# Reading a minibinder's interface with a DUF5063 protein

The starting design is a 93-residue helical minibinder, set against a DUF5063 domain-containing protein from Cystobacterineae.

Target sequence: MTRKDILEAVKRFVGVLDEQSHIEDREGALRAALDRLALAYHFAAVPFDQTKHPDAPRADYWSLRECIAPLFPALGLYNEALHIVDKVGESELSIGDAIDDLTDIAMDLHSVLFRWENTSEEDALWHFRFGFETHWGLHLRSLQLYLHQRAF

Starting design: MSEEEREENREELFELFIEFLEEVVDEDPEFKKFFKKYGDPQLPRIFRIIQKKFDKSDGDPEEQEEFIKFGVRHFLDDWKRQFERRKEYKEEQ

The two are predicted to dock like this:
Amino acid sequence: MTRKDILEAVKRFVGVLDEQSHIEDREGALRAALDRLALAYHFAAVPFDQTKHPDAPRADYWSLRECIAPLFPALGLYNEALHIVDKVGESELSIGDAIDDLTDIAMDLHSVLFRWENTSEEDALWHFRFGFETHWGLHLRSLQLYLHQRAF
Amino acid sequence: MSEEEREENREELFELFIEFLEEVVDEDPEFKKFFKKYGDPQLPRIFRIIQKKFDKSDGDPEEQEEFIKFGVRHFLDDWKRQFERRKEYKEEQ
Repeated sequence: MTRKDILEAVKRFVGVLDEQSHIEDREGALRAALDRLALAYHFAAVPFDQTKHPDAPRADYWSLRECIAPLFPALGLYNEALHIVDKVGESELSIGDAIDDLTDIAMDLHSVLFRWENTSEEDALWHFRFGFETHWGLHLRSLQLYLHQRAF
Repeated sequence: MSEEEREENREELFELFIEFLEEVVDEDPEFKKFFKKYGDPQLPRIFRIIQKKFDKSDGDPEEQEEFIKFGVRHFLDDWKRQFERRKEYKEEQ
């Protein structure tokens, strides 16, 4: 994937969450967009841009959540394991929230889009990778398992 | 970067992380207890990822500090929302 392909993957995901989009199978489009984002991570390796850039604006979580939730009326809470890589067979359950997952991914990727347009491609890609490794990637993987079990 | 400079950066990272943790969790004793039991065990993974980026970076230490604050804040926000979901779910039972 090129840098243009990565940007298109981010825009595709954001477009699935746009209420003005006319998507017949929105959950199916979401599953495909999430797969493309996960693939894009492996091609987004860039050096850190040392230029001091302004911080990306932060969306209000609850305002964004209220915009997203009506697009997916059938999505809800689901079972998660509290620990995955340890406490095998002994991990407590946690409560996943599909709309929370979408909101967290969207907040982070809107910041990536801001940086792409207003700072640099390297700055945007570095934050895309950093966010995947530390925040929105885990939300993506948890949401993908939930969506898979819903569809099949 | 020298190994001594790397060690100093790691110590600064830990101090900054502790400051953020204390600001967020001290406001709610129930969340502090929950985070101590369930959230704290996940912190070494997040620190390792951040430290690997610093060890490979020739970047400005001030920028590295800003990224640490950003990453730690998101981690704590996720655990705070998990706590509230579990509390809310139990109250409805």

The binder's third helix makes most of the contacts, running from the target's aromatic Phe48, Trp126 and Phe130, past its His135, to its strand around Ile95. The second helix lies alongside, touching the target's Leu82, Glu92 and Glu133.

All structures and outcomes here are computed predictions, untested by experiment. Each mutant is built on, and compared with, the best design so far: the working design.

## Along the third helix

Q: Does Arg85→Tyr help, hurt or make no difference?

A: It hurts predicted binding. Arg85 forms a salt bridge with the target's Asp100 and a hydrogen bond to its Ile95 backbone. Tyrosine gives up both, and its new hydrogen bond to the target's Asp97 apparently cannot compensate.

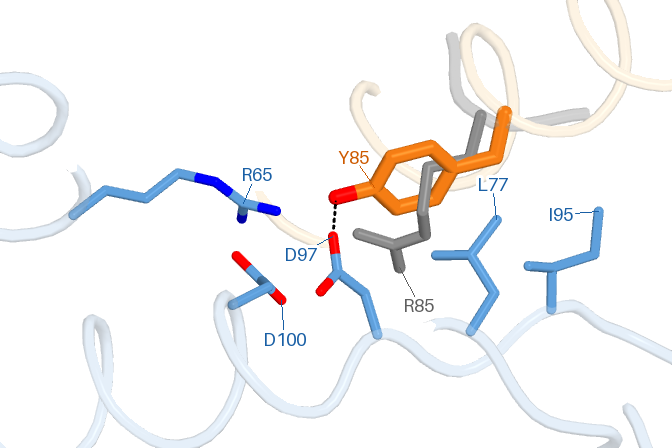
Arg85→Tyr near the target's Ile95, Asp97 and Asp100, with the old side chain gray, the new one orange and target residues blue. Only one of the repeated predictions is pictured each time, with dashes for its possible hydrogen bonds; the text counts only contacts that most of the models share.

Q: Does Glu62→Asp make this a weaker binder?

A: No, predicted binding is essentially unchanged. Glu62 only grazes the target's Lys52, while the shorter aspartate rests against its Phe48. Both are acidic, and there is probably little here to lose. Glu62 stays.

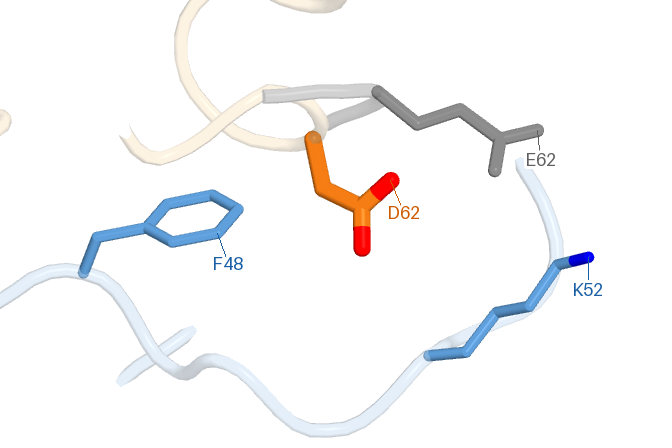
Glu62→Asp beside the target's Phe48 and Lys52.

Q: Would Gly59→Val with Phe67→Leu strengthen the grip?

A: Yes, the modelled grip strengthens. In the loop before the third helix, valine reaches the target's Phe48 and Trp126, where glycine had no lasting contact. Leucine keeps phenylalanine's packing against the target's Trp126 and Phe130. Extra hydrophobic cover may explain the gain, though neither substitution is tried alone. Both enter the working design.

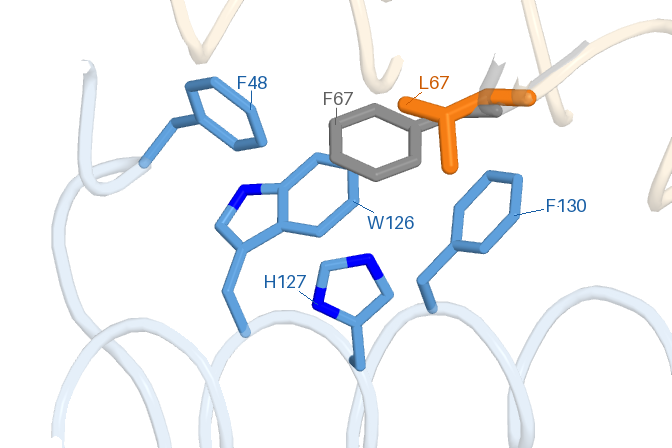
Phe67→Leu among the target's Phe48, Trp126, His127 and Phe130.

Q: Can I order Arg81→Pro without worrying about losing binding?

A: No, predicted binding drops sharply. Arg81 lies against the target's Tyr61 and pairs with its Asp104, whereas the mutant cannot be placed reliably at all. Proline removes the charge and probably disrupts the helix too.

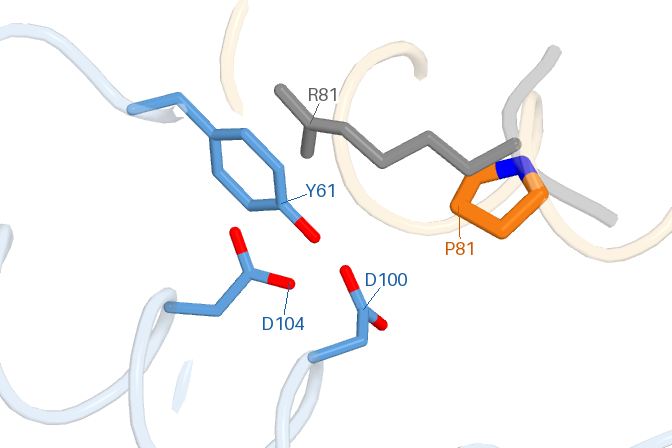
Arg81→Pro, overlaid on the working design's pose, near the target's Tyr61, Asp100 and Asp104.

## The aromatic patch and its surroundings

Q: How does binding fare with Lys53→Met and His74→Asn?

A: Predicted binding improves. Lys53, on the second helix, forms a salt bridge with the target's Glu133 but sits near its positive Arg129. Methionine packs against both, plus the target's Trp126 and Phe130, plausibly relieving repulsion. Asn74 keeps histidine's hydrogen bond to the target's Arg58 and still touches its His135, though without a hydrogen bond. The pair shares the credit and is carried forward.

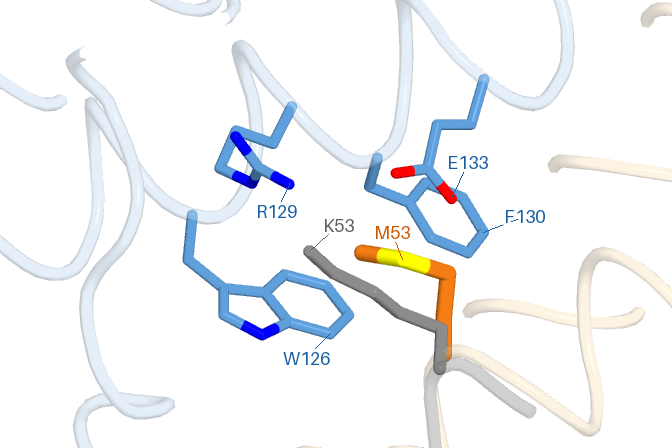
Lys53→Met against the target's Trp126, Arg129, Phe130 and Glu133.

Q: Could you say whether Leu67→Ser with Gln82→Ser is favourable?

A: It is predicted to be very unfavourable. Ser67 hydrogen-bonds to the target's His127 but loses leucine's contact with its Phe130. Ser82 hydrogen-bonds to the target's Ser94 but gives up glutamine's packing and backbone bond at its Ile95. Shortening both side chains may loosen the helix in separate places, though the blame cannot be divided.

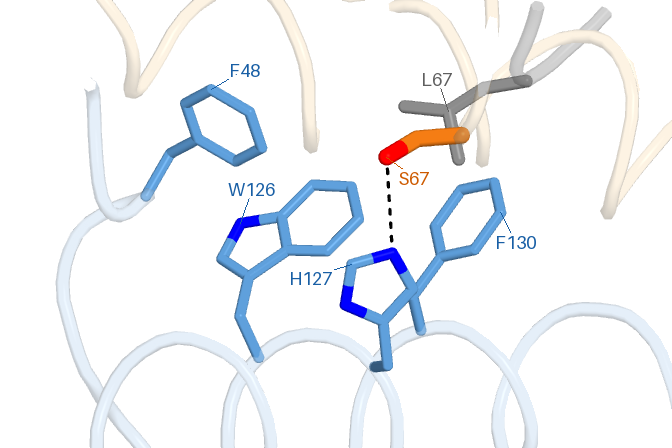
Leu67→Ser among the target's Phe48, Trp126, His127 and Phe130.

## The acidic patch

Q: Is Arg85→Gln helpful, harmful or neutral?

A: Harmful, by prediction. Like tyrosine, glutamine hydrogen-bonds to the target's Asp97 but loses arginine's bonds to its Asp100 and Ile95 backbone. The binder's Arg81 picks up the Asp100 salt bridge, evidently not enough. Position 85 seems to need arginine's reach and charge.

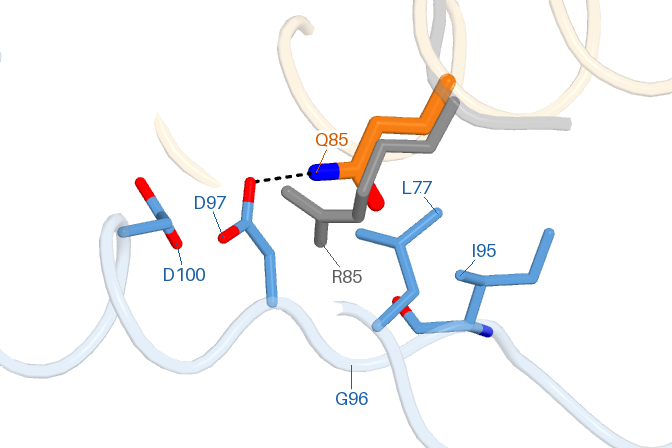
Arg85→Gln near the target's Ile95, Asp97 and Asp100.

Q: Do Lys37→His and Arg81→Ile make this a weaker binder?

A: Yes, it is expected to be weaker. Histidine, on the second helix, only brushes the target's Glu92, where lysine forms a salt bridge. Isoleucine packs against the target's Tyr61, Trp62 and Asp100 but cannot pair with its Asp104. Either lost charge pairing could be responsible.

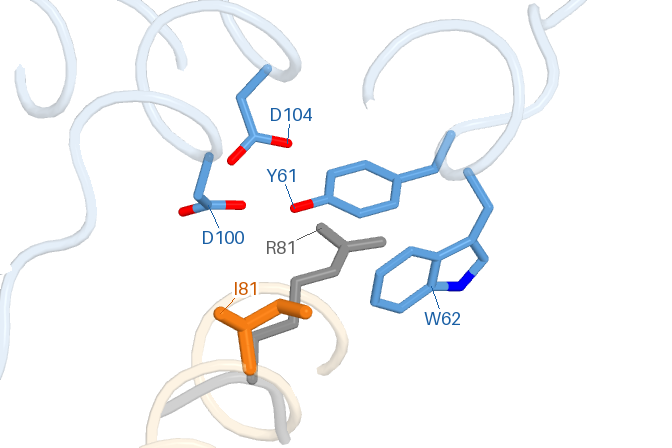
Arg81→Ile beside the target's Tyr61, Trp62, Asp100 and Asp104.

## Across the second and third helices

Q: Would Met53→Tyr with Leu67→Glu tighten the grip?

A: No, predicted binding stays roughly where it is. Tyrosine keeps methionine's partners and adds a hydrogen bond to the target's Glu133. Glutamate trades contact with the target's Phe130 for a hydrogen bond to its His127. Gains and losses may cancel, but position 67 can evidently be polar in this pairing. Neither is kept.

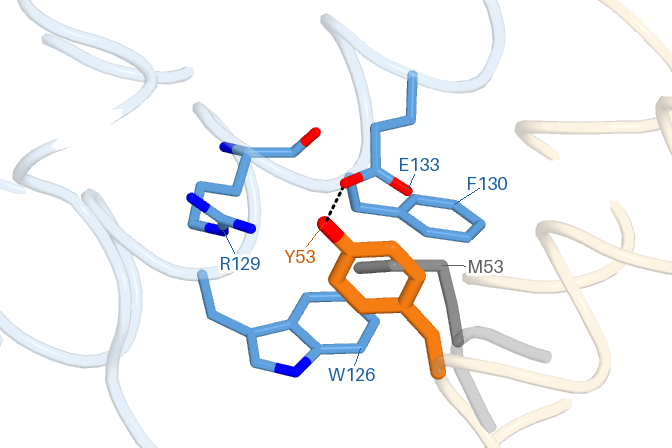
Met53→Tyr against the target's Trp126, Arg129, Phe130 and Glu133.

Q: Can I order Arg81→Ala with Arg86→Val and expect to keep binding?

A: No, predicted binding drops. Alanine loses arginine's hold on the target's Tyr61 and Asp104. Valine touches the target's Ser94 but lacks arginine's hydrogen bond to its Leu93 backbone. Both losses may matter, and the result fits the earlier mutants lacking Arg81.

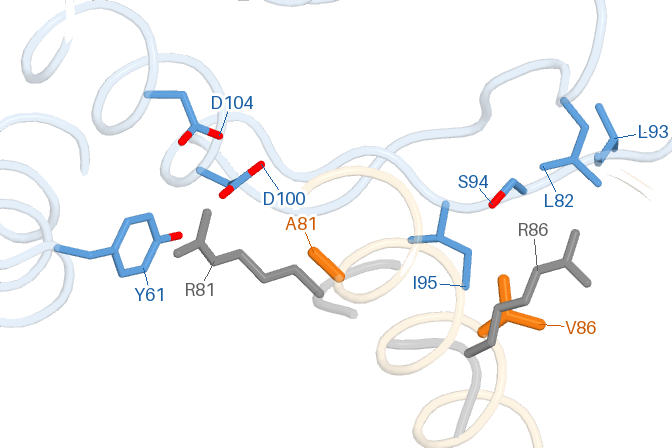
Arg81→Ala and Arg86→Val, with the target's Tyr61, Leu93, Ser94 and Asp104.

Q: How would you characterise the outcome of Ile46→Leu?

A: Computed binding is about the same. Both side chains pack from the second helix against the target's Thr134, which seems to accept either hydrophobic shape. Ile46 stays.

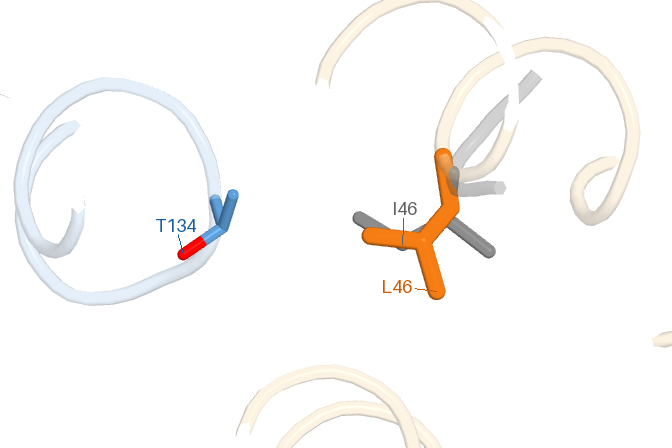
Ile46→Leu beside the target's Thr134.

## The target's Phe48 loop

Q: Is Glu63→Arg a favourable change?

A: Yes, it is predicted to be favourable. Glu63 packs against the target's Phe48 but sits near its negative Asp55. Arginine keeps the packing, removes that like-charge pairing and hydrogen-bonds to the target's backbone at Asp49, Gln50 and Thr51. These changes probably outweigh some contacts lost elsewhere. Arg63 joins the working design.

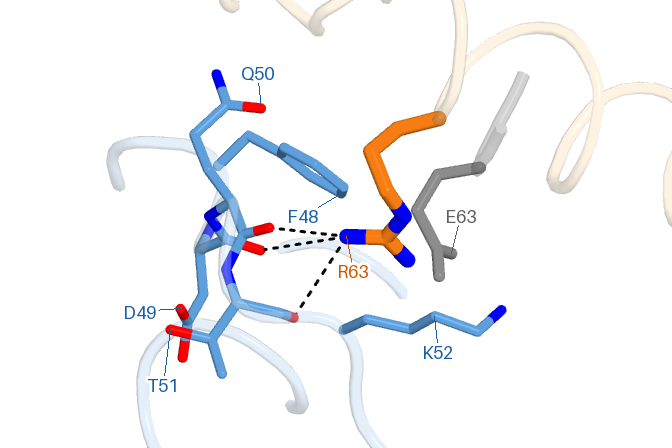
Glu63→Arg along the target's loop from Phe48 to Lys52.

Q: Does Asp60→Pro help, hurt or do neither?

A: Neither, in the prediction. Asp60 touches the target's Gln50 and hydrogen-bonds to it through its own backbone. Proline loses that bond but keeps the packing and also reaches the target's Phe48, perhaps an even trade in this binder loop. Asp60 stays.

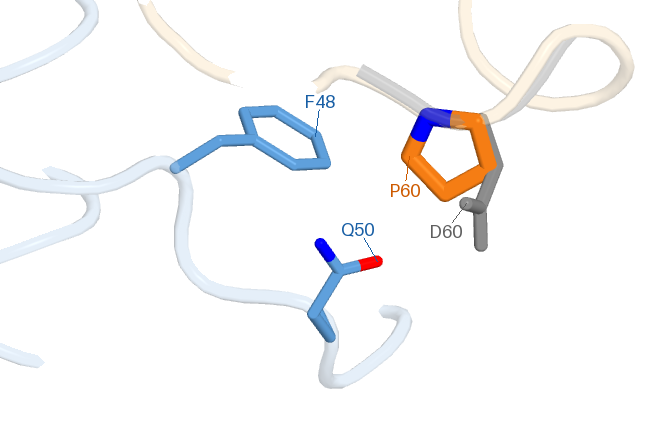
Asp60→Pro beside the target's Phe48 and Gln50.

## Around the edges

Q: Do Gln51→Val and Tyr89→Phe weaken the binder?

A: No, modelled binding barely moves. Position 51, on the second helix, has no lasting target contact either way. Near the binder's C-terminus, phenylalanine packs against the target's Ile95 as tyrosine does, suggesting the hydroxyl is dispensable. Neither is adopted.

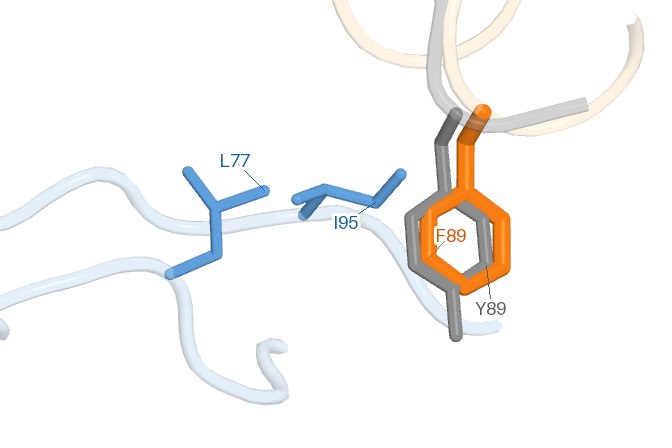
Tyr89→Phe near the target's Leu77 and Ile95.

Q: Would Val59→Asp strengthen the grip?

A: No, the predicted grip weakens greatly. Valine packs against the target's Phe48, whereas aspartate only skims its Gln50, and contacts along the binder's second helix shift. The original glycine also lacks that packing, so placing a charge by this aromatic surface may carry its own cost.

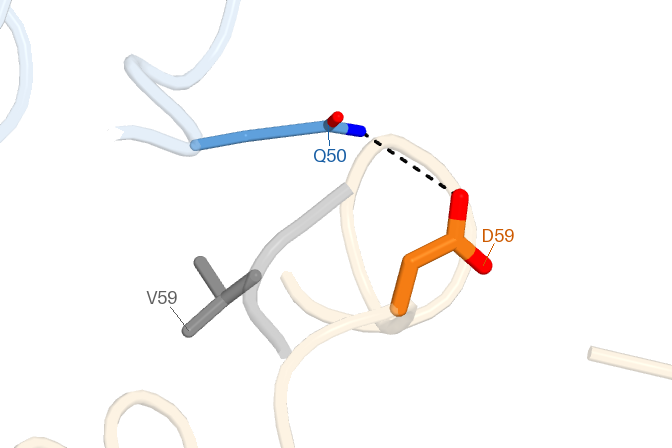
Val59→Asp near the target's Gln50, with the earlier binder overlaid on the new pose.

Q: Can I order Gly39→Met without risking binding?

A: No, predicted binding falls. Neither residue makes lasting contact with the target, so the contacts offer no direct explanation. An indirect effect on the second helix is possible, since the binder's Ile46 loses touch with the target's Thr134.

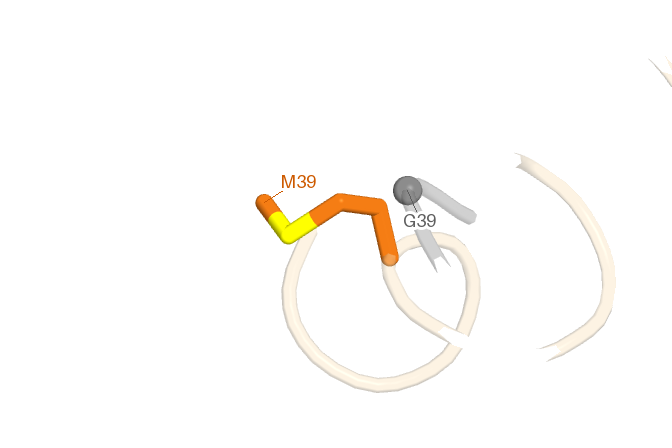
Gly39→Met, with no target residue close enough to draw.

Q: What is the binding outcome of Leu13→Met?

A: Predicted binding is essentially unchanged. This first-helix position makes no sustained target contact with either hydrophobic side chain, which probably explains the indifference. Leu13 stays.

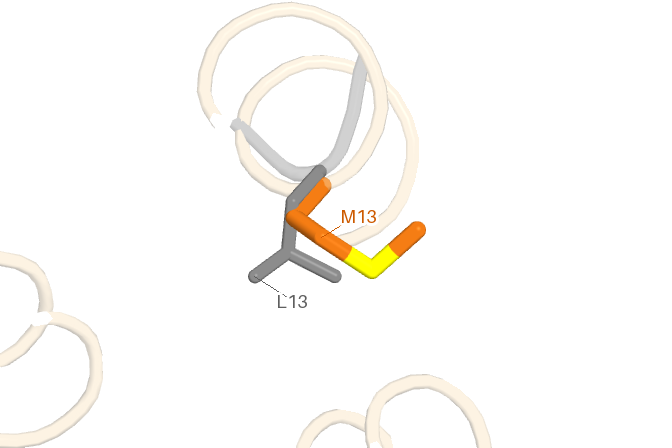
Leu13→Met, with no target residue near enough to show.

## What this target wants

The best design carries Lys53→Met, Gly59→Val, Glu63→Arg, Phe67→Leu and His74→Asn. Its modelled interface is confident, and it is predicted to bind far better than the start.

Best design: MSEEEREENREELFELFIEFLEEVVDEDPEFKKFFKKYGDPQLPRIFRIIQKMFDKSDVDPERQEELIKFGVRNFLDDWKRQFERRKEYKEEQ

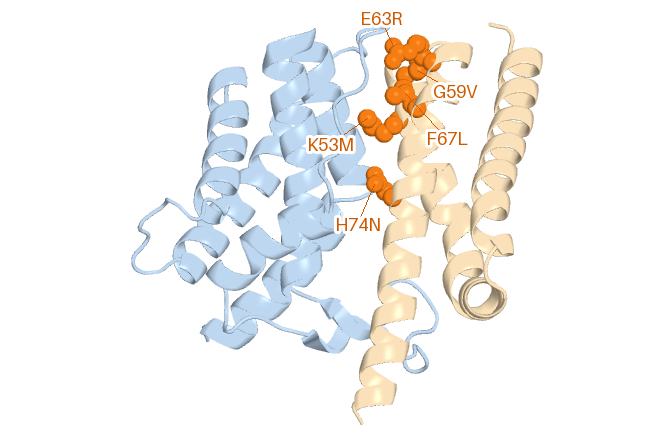
The whole complex, target pale blue and binder pale orange, with side chains that differ from the start as orange spheres.

At the target's acidic patch, the predictions favour long, positive side chains: the binder's Arg81 for Asp104 and its Arg85 for Asp100. The binder's Gln82, Arg85 and Arg86 also hydrogen-bond to the backbone of the target's strand, though positions 82 and 86 are only varied alongside others.

Over the target's Phe48, Trp126 and Phe130, the predictions favour hydrophobic cover from the binder's Met53, Val59 and Leu67, although Tyr53 with Glu67 does about as well. At binder position 63, they prefer arginine, which can reach the target's loop backbone. Binder positions 13, 46, 51, 60, 62 and 89 tolerate the substitutions tried.

The changes predicted to cost most are proline at binder position 81, aspartate at 59, and serines at 67 and 82 together. The predictions also argue against giving up Arg81 or Arg85, and against methionine at 39, even though it makes no steady contact with the target.